User: The target is a DUF2846 domain-containing protein from Gammaproteobacteria.

Target sequence: MKKIILSLVSFGLAACGMTTLQHYPGPAKTNNEVAILSMWLDNPDYKGDFYPADLKVSSHSINGELLQSNEQIAVLPGEYSFKVKCDYKGAVKYHTYQIRAEAGKNYAVLVYAKENECQFQKLNLLINNERFEEL

Starting minibinder sequence: SPLLSKIFNLQSFEQIDEVLDELAKMAKDMKKFGVSKKELKKMMLMLRYNLNTQLYFMQQSGKASPEDMEKMKQFIKQLHDLMKAAQ

Here is the predicted structure of the unmutated complex.
Amino acid sequence: MKKIILSLVSFGLAACGMTTLQHYPGPAKTNNEVAILSMWLDNPDYKGDFYPADLKVSSHSINGELLQSNEQIAVLPGEYSFKVKCDYKGAVKYHTYQIRAEAGKNYAVLVYAKENECQFQKLNLLINNERFEEL
Amino acid sequence: SPLLSKIFNLQSFEQIDEVLDELAKMAKDMKKFGVSKKELKKMMLMLRYNLNTQLYFMQQSGKASPEDMEKMKQFIKQLHDLMKAAQ
């Protein structure tokens, strides 16, 4: 699994730096054959400051396999324990999402700092954006 | 919604600028564009998540120029002002 070369599909990255990690063996599959697990961030306390350097997030592991990656993760359809790490001002928290991944869907999780604590929220998004779940 | 699809698939600063312009037009005349206040707030919120995420990864990658970092911050400020005005 960890032999996979970085960058199968660049998700919103021409100017921005986000890439996709292939987390399944074999040649790259189409967007209709895989699911995307991703971390999204928010800054609900925005007051003209941008995301503070004190907030560090990562995709920690999938099904216990360490990734420690900032990338979106392409997986085959299946059941996943998606663990994320949030470090805000040295206070580290983990959260594990249970995701039944279906082909063609994007499973975004939302991570942010509020009131000096890491917060975790699940967003259900579709790659073709035909439906969004409310927060 | 075609705009929500654009927000999910943002790949360039030009696309961000286009989405912000479209949201601003909708905020000025929701009836003309057939959008509810709830739908407009949802689209603005999704854009906020995307831009904050992109800024974070640009910072972490170290590949973004100071000019690109500043441009993303300007987009986030522009969205913040739009959301405030649309309340």
């Amino acid at each position: 699994m960890k032999k996979i070369i970085l960058s199968l599909v660049s998700f919103g990255l021409a100017a921005c730096g986000m890439t996709t990690l292939q987390h399944y063996p074999g040649p790259a599959k189409t967007n209709n054959e895989v699911a995307i697990l991703s971390m999204w961030l928010d800054n609900p306390d925005y007051k003209g400051d941008f995301y503070p350097a004190d907030l560090k997030v990562s995709s920690h592991s999938i099904n216990g396999e360490l990734l420690q990656s900032n990338e979106q993760i392409a997986v085959l359809p299946g059941e996943y324990s998606f663990k994320v790490k949030c470090d805000y001002k040295g206070a580290v928290k983990y959260h594990t999402y249970q995701i039944r991944a279906e082909a063609g869907k994007n499973y975004a999780v939302l991570v942010y700092a509020k009131e000096n604590e890491c917060q975790f929220q699940k967003l259900n998004l579709l790659i073709n954006n035909e439906r969004f779940e409310e927060l | 919604s075609p705009l929500l699809s654009k927000i999910f698939n943002l790949q360039s600063f030009e696309q961000i600028d286009e989405v912000l312009d479209e949201l601003a037009k909708m905020a000025k005349d929701m009836k003309k564009f057939g959008v509810s206040k709830k739908e407009l707030k949802k689209m603005m919120l999704m854009l906020r998540y995307n831009l904050n995420t992109q800024l974070y990864f640009m910072q972490q990658s170290g590949k973004a120029s100071p000019e690109d970092m500043e441009k993303m911050k300007q987009f986030i400020k522009q969205l913040h002002d739009l959301m405030k005005a649309a309340q």

Advisor: All structures and binding outcomes discussed here are computed predictions, not measurements.

User: Binder F57, on helix 3, rests against target M18 and N70. Does F57N leave binding intact?

Advisor: Yes, and it improves predicted binding, so this design becomes the reference. N57 only grazes target N70, but hydrogen bonds appear from binder N52 to target D42 and from binder Q54 to the target G17 backbone. Some packing against target L135 and L41 is lost. The smaller side chain may let the helix settle where its neighbours bond better.

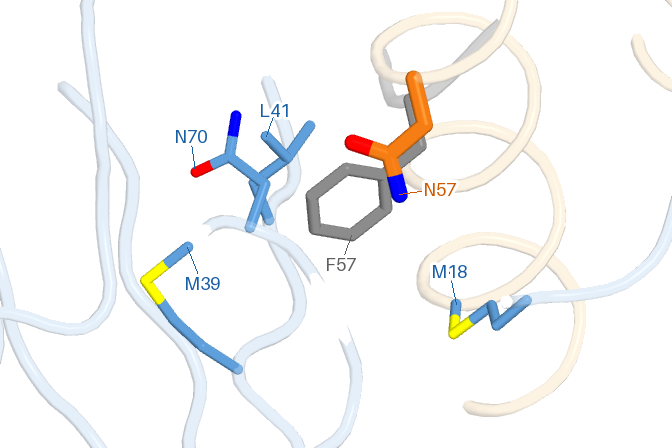
F57N beside target M18, M39, L41 and N70, with the old side chain gray, the new one orange and target residues blue. Only one of the repeated predictions is pictured each time, with dashes for its possible hydrogen bonds; the description keeps to bonds found in a majority of the models.

User: Binder M72, on helix 4, has no lasting target contact. How does M72E compare with the reference?

Advisor: It is predicted to underperform, so M72 stays. The glutamate finds no partner either, and the binder shifts, losing its Y49 contact with target L123 and its Q54 bond to target G17. Replacing a hydrophobic side chain with a charge may disturb how the helices sit.

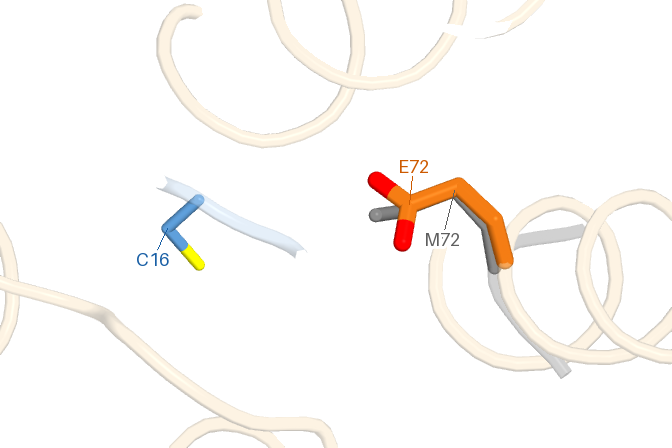
M72E with target C16.

User: Binder K73, also on helix 4, makes no consistent contact in the reference. Is the effect of K73Y on affinity positive, negative or null?

Advisor: Negative, in the prediction. The tyrosine lies against target F50, binder N57 bonds to target N70, and binder M58 meets target C16. However, binder Y49 leaves target L123, a loss that may outweigh those gains.

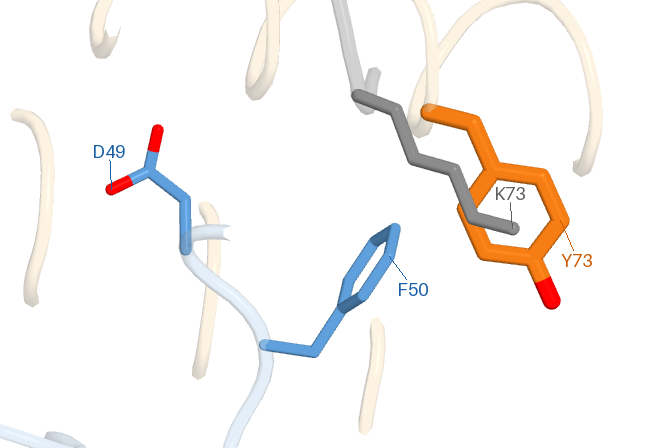
K73Y with target D49 and F50.

User: Binder F13, on helix 2, just brushes target A14. Is F13L an upgrade?

Advisor: No, it's a predicted sideways move, and the reference stands. Leucine settles against target C16, probably trading one modest hydrophobic contact for another.

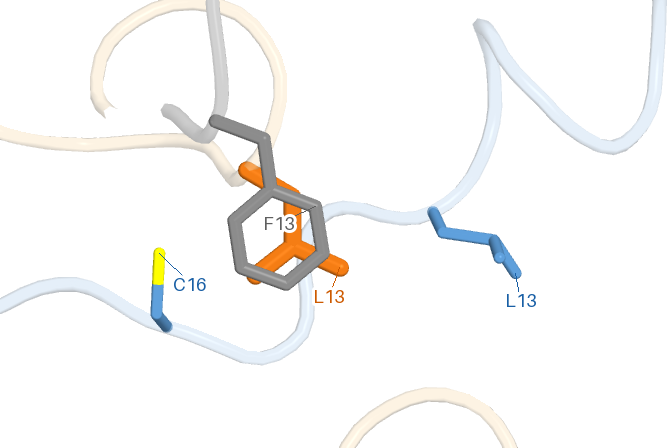
F13L with target L13 and C16.

User: Binder Q11 sits in a loop, lightly touching target A14 and C16. Is Q11R likely to strengthen binding?

Advisor: No, it is expected to be neutral and is not kept. Arginine skims target G12, L13, C16 and M18, apparently too loosely to add anything.

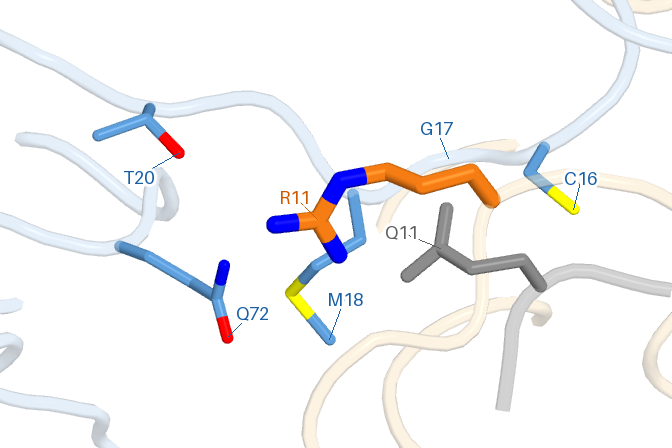
Q11R with target C16, G17, M18, T20 and Q72.

User: Binder R48, on helix 3, forms a salt bridge with target D42. Does binding survive R48N?

Advisor: No, predicted binding is severely impaired, and the binder can no longer be placed reliably. Asparagine is shorter and uncharged, so it cannot replace the salt bridge, which probably helps anchor this helix.

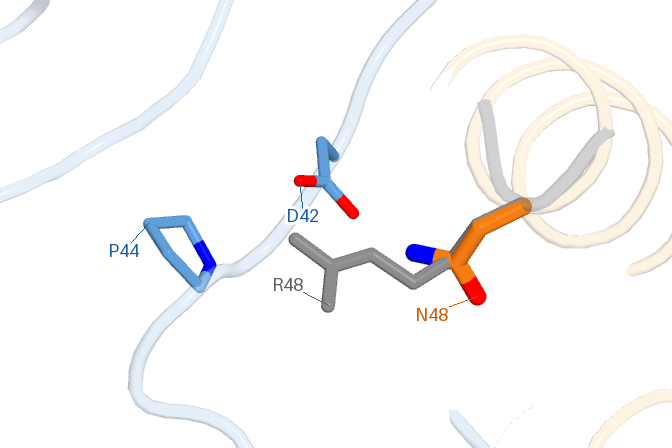
R48N laid onto the earlier design's pose, with target D42 and P44.

User: Back at binder Q11, with its faint contacts to target A14 and C16, how does Q11E compare with the reference?

Advisor: It is predicted to match the reference, which stays. Glutamate holds no contact of its own. Binder N57 gains a bond to target N70, while binder N52 loses its bond to target D42 and binder T53 leaves target M18. With either charge tolerated, position 11 seems to contribute little.

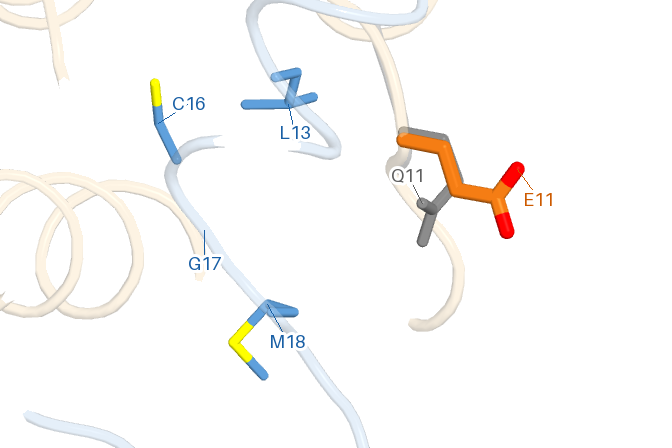
Q11E with target L13, C16, G17 and M18.

User: Binder L45, on helix 3, has no persistent target contact in the reference. Is the effect of L45R positive, negative or null?

Advisor: Strongly negative for predicted affinity. No dependable binding arrangement emerges, so contacts cannot explain it. Possibly the leucine supports the binder's own packing, or this spot cannot accommodate a long, charged side chain.

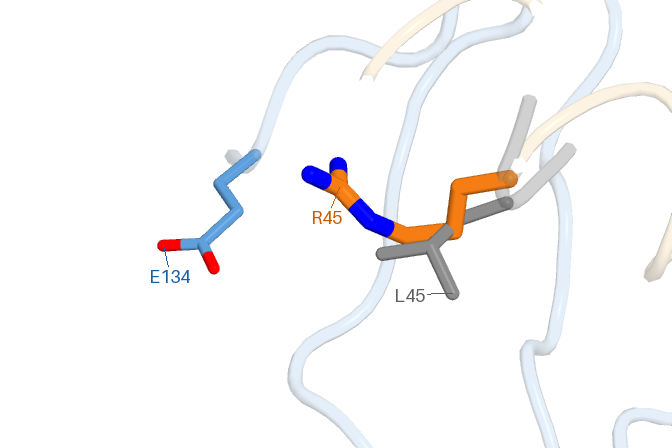
L45R with target E134.

User: Binder Y56, on helix 3, lies against target L41, Y51 and V57 and hydrogen bonds to the V57 backbone. Is Y56I an upgrade?

Advisor: No, it's a predicted downgrade. Isoleucine keeps target L41 and Y51 but loses V57 entirely, and the binder moves. Hydrophobicity alone seems insufficient here without tyrosine's reach and hydroxyl group.

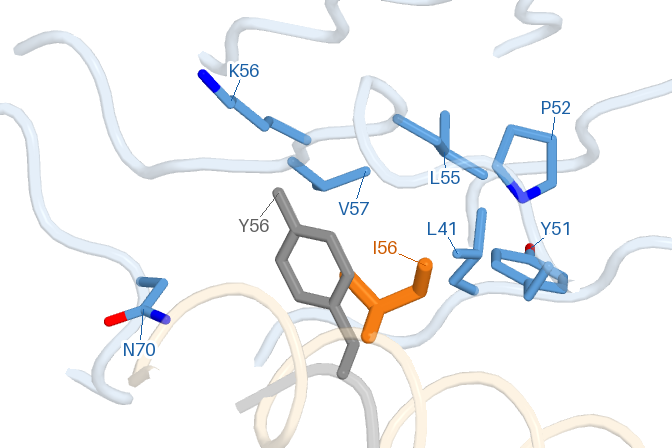
Y56I with target L41, Y51, V57 and their neighbours.

User: Binder T53, on helix 3, touches target M18 and W40 and bonds to the target L41 backbone. Is T53N likely to strengthen binding?

Advisor: No, it is expected to weaken it, so the reference holds. Asparagine contacts target M39 and W40 but gives up M18 and the backbone bond. Binder Q60 reaches target N70, yet the hydrogen bonds from binder N52 and Q54 disappear. A polar amide probably suits this largely hydrophobic patch poorly.

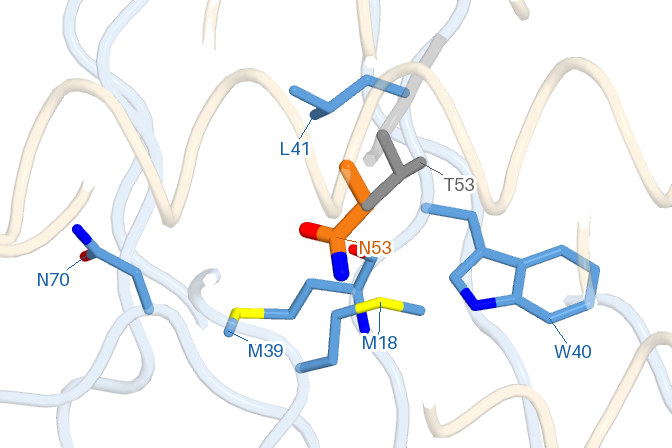
T53N with target M18, M39, W40, L41 and N70.

User: Binder M46, on helix 3, nestles against target W40 and L123. Does M46A leave binding intact?

Advisor: No, it impairs modelled binding. Alanine touches target F132 instead, and the binder shifts, picking up target N129 and K56 while losing contacts with target N106, M18 and G17. A methyl group is probably too small to fill the space between target W40 and L123.

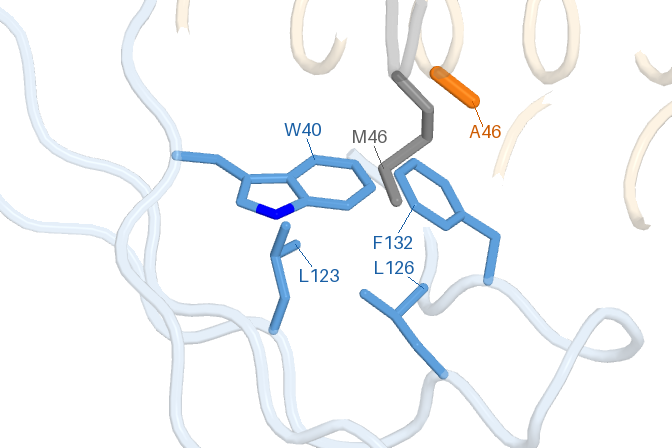
M46A with target W40, L123, L126 and F132.

User: Binder T53 still contacts target M18, W40 and the L41 backbone. Evaluate T53W against the reference.

Advisor: It is predicted to outperform the reference and replaces it, carrying F57N along. Tryptophan keeps target M18 and W40, adds M39 and E71, and swaps the L41 bond for bonds to the target backbone at M39 and N70. Unlike asparagine, its broad ring probably covers the hydrophobic patch while still allowing hydrogen bonding.

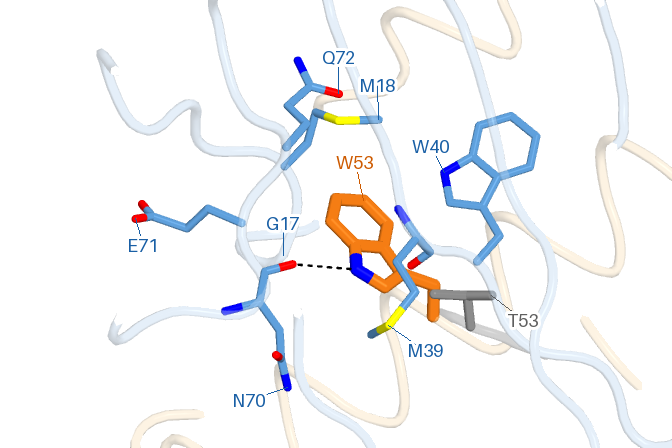
T53W with target M18, M39, W40, N70, E71 and their neighbours.

User: Binder M46 now sits against target W40, L123 and F132. Is the effect of M46I positive, negative or null?

Advisor: The computed effect is negative. Isoleucine retains target W40 and F132 but exchanges L123 for L125. Alanine also loses target L123, which suggests that methionine's long, flexible chain reaches where shorter ones cannot.

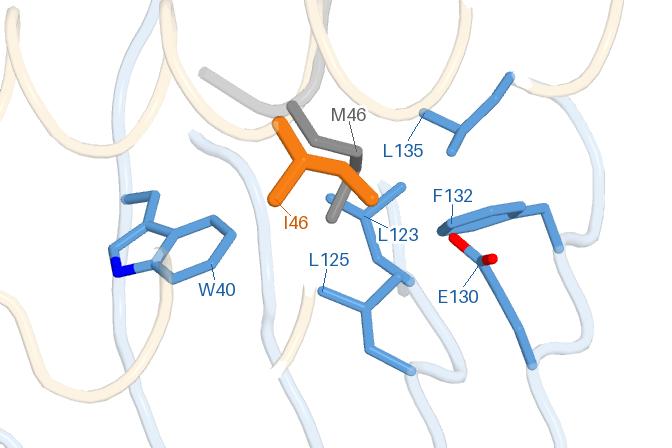
M46I with target W40, L123, L125, E130, F132 and L135.

User: Binder Y49, on helix 3, spans target W40, D42, L110 and L123. Is Y49T an upgrade?

Advisor: No, it's a large predicted downgrade. Threonine still meets target W40, D42 and L110 and adds L41, but both it and binder M46 lose target L123. A small side chain can touch much the same residues while burying far less surface, which may explain the size of the drop.

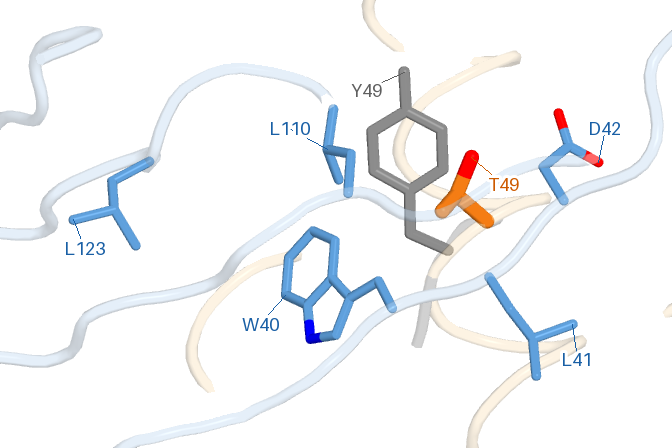
Y49T with target W40, L41, D42, L110 and L123.

User: Binder Q54, on helix 3, now only grazes target C16, G17 and M18. Is Q54R likely to strengthen binding?

Advisor: Yes, according to the prediction, and it joins F57N and T53W in the reference. Arginine lies along these target residues and hydrogen bonds to the C16 backbone. Binder N57 also bonds to the target G17 backbone, binder Y56 meets target N70, and binder S1 pairs backbone to backbone with target E130. Arginine's length and hydrogen bond donors probably suit the exposed backbone of the target loop around C16.

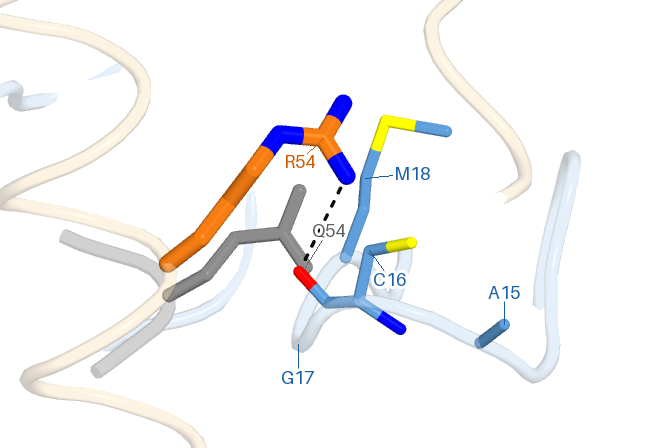
Q54R with target A15, C16, G17 and M18.

User: Binder L10, in a loop, lightly touches target M18. Does L10M leave binding intact?

Advisor: Yes, predicted binding is essentially untouched, and the mutation is not carried forward. Methionine brushes target C16 and M18, while binder N57 loses a bond to the target N70 backbone. Both side chains seem too peripheral to matter much.

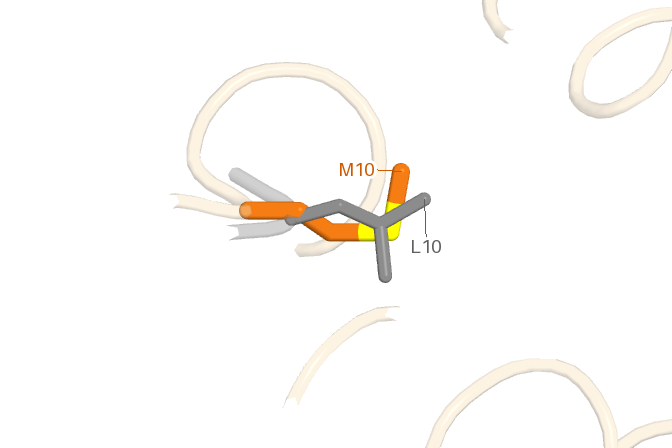
L10M, with no target residue close enough to be drawn.

User: Binder N50, on helix 3, rests on target W40. How does N50Y compare with the reference?

Advisor: It is predicted to underperform. Tyrosine keeps target W40 and adds M18, and binder F8 gains a hydrogen bond with target N106. However, binder M46 leaves target W40, binder R54 loses its packing against target C16, and binder S1 loses its bond to target E130. The ring may crowd neighbours that already fit well.

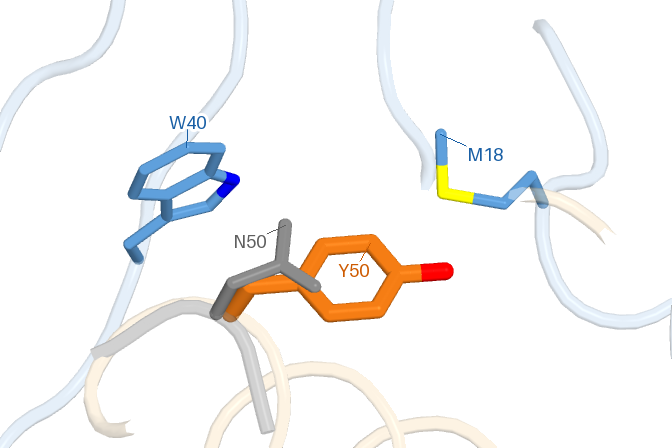
N50Y with target M18 and W40.

User: Which design comes out best, and what does this target want from a binder?

Advisor: The best combines F57N, T53W and Q54R. It is predicted to bind far better than the starting design, with a confidently modelled interface.

Final sequence: SPLLSKIFNLQSFEQIDEVLDELAKMAKDMKKFGVSKKELKKMMLMLRYNLNWRLYNMQQSGKASPEDMEKMKQFIKQLHDLMKAAQ

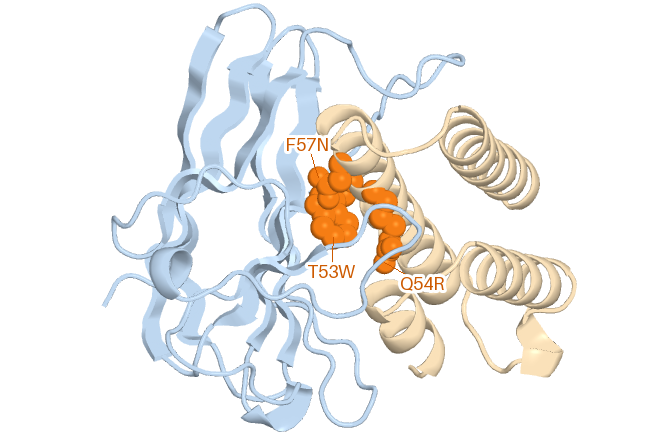
The whole final complex, with the target pale blue, the binder pale orange and the side chains that differ from the start as orange spheres.

The predictions favor an interface carried by binder helix 3, with large hydrophobic side chains around target W40. Binder M46 and Y49 also reach target L123, a contact lost in several weaker designs, while binder W53 extends to target M18. The favored polar interactions are a salt bridge from binder R48 to target D42 and hydrogen bonds to the target backbone from binder W53, R54, Y56 and N57. At position 57, the small amide fares better than phenylalanine.

Binder positions 10, 11 and 13 tolerate the mutations tried, without predicted gain. The predictions argue against shortening binder M46, R48, Y49 or Y56, placing asparagine at 53, or introducing arginine at 45 or glutamate at 72, even though those two positions lack steady target contacts when mutated. They also disfavor tyrosine at binder positions 50 and 73, where new contacts come with the loss of existing ones.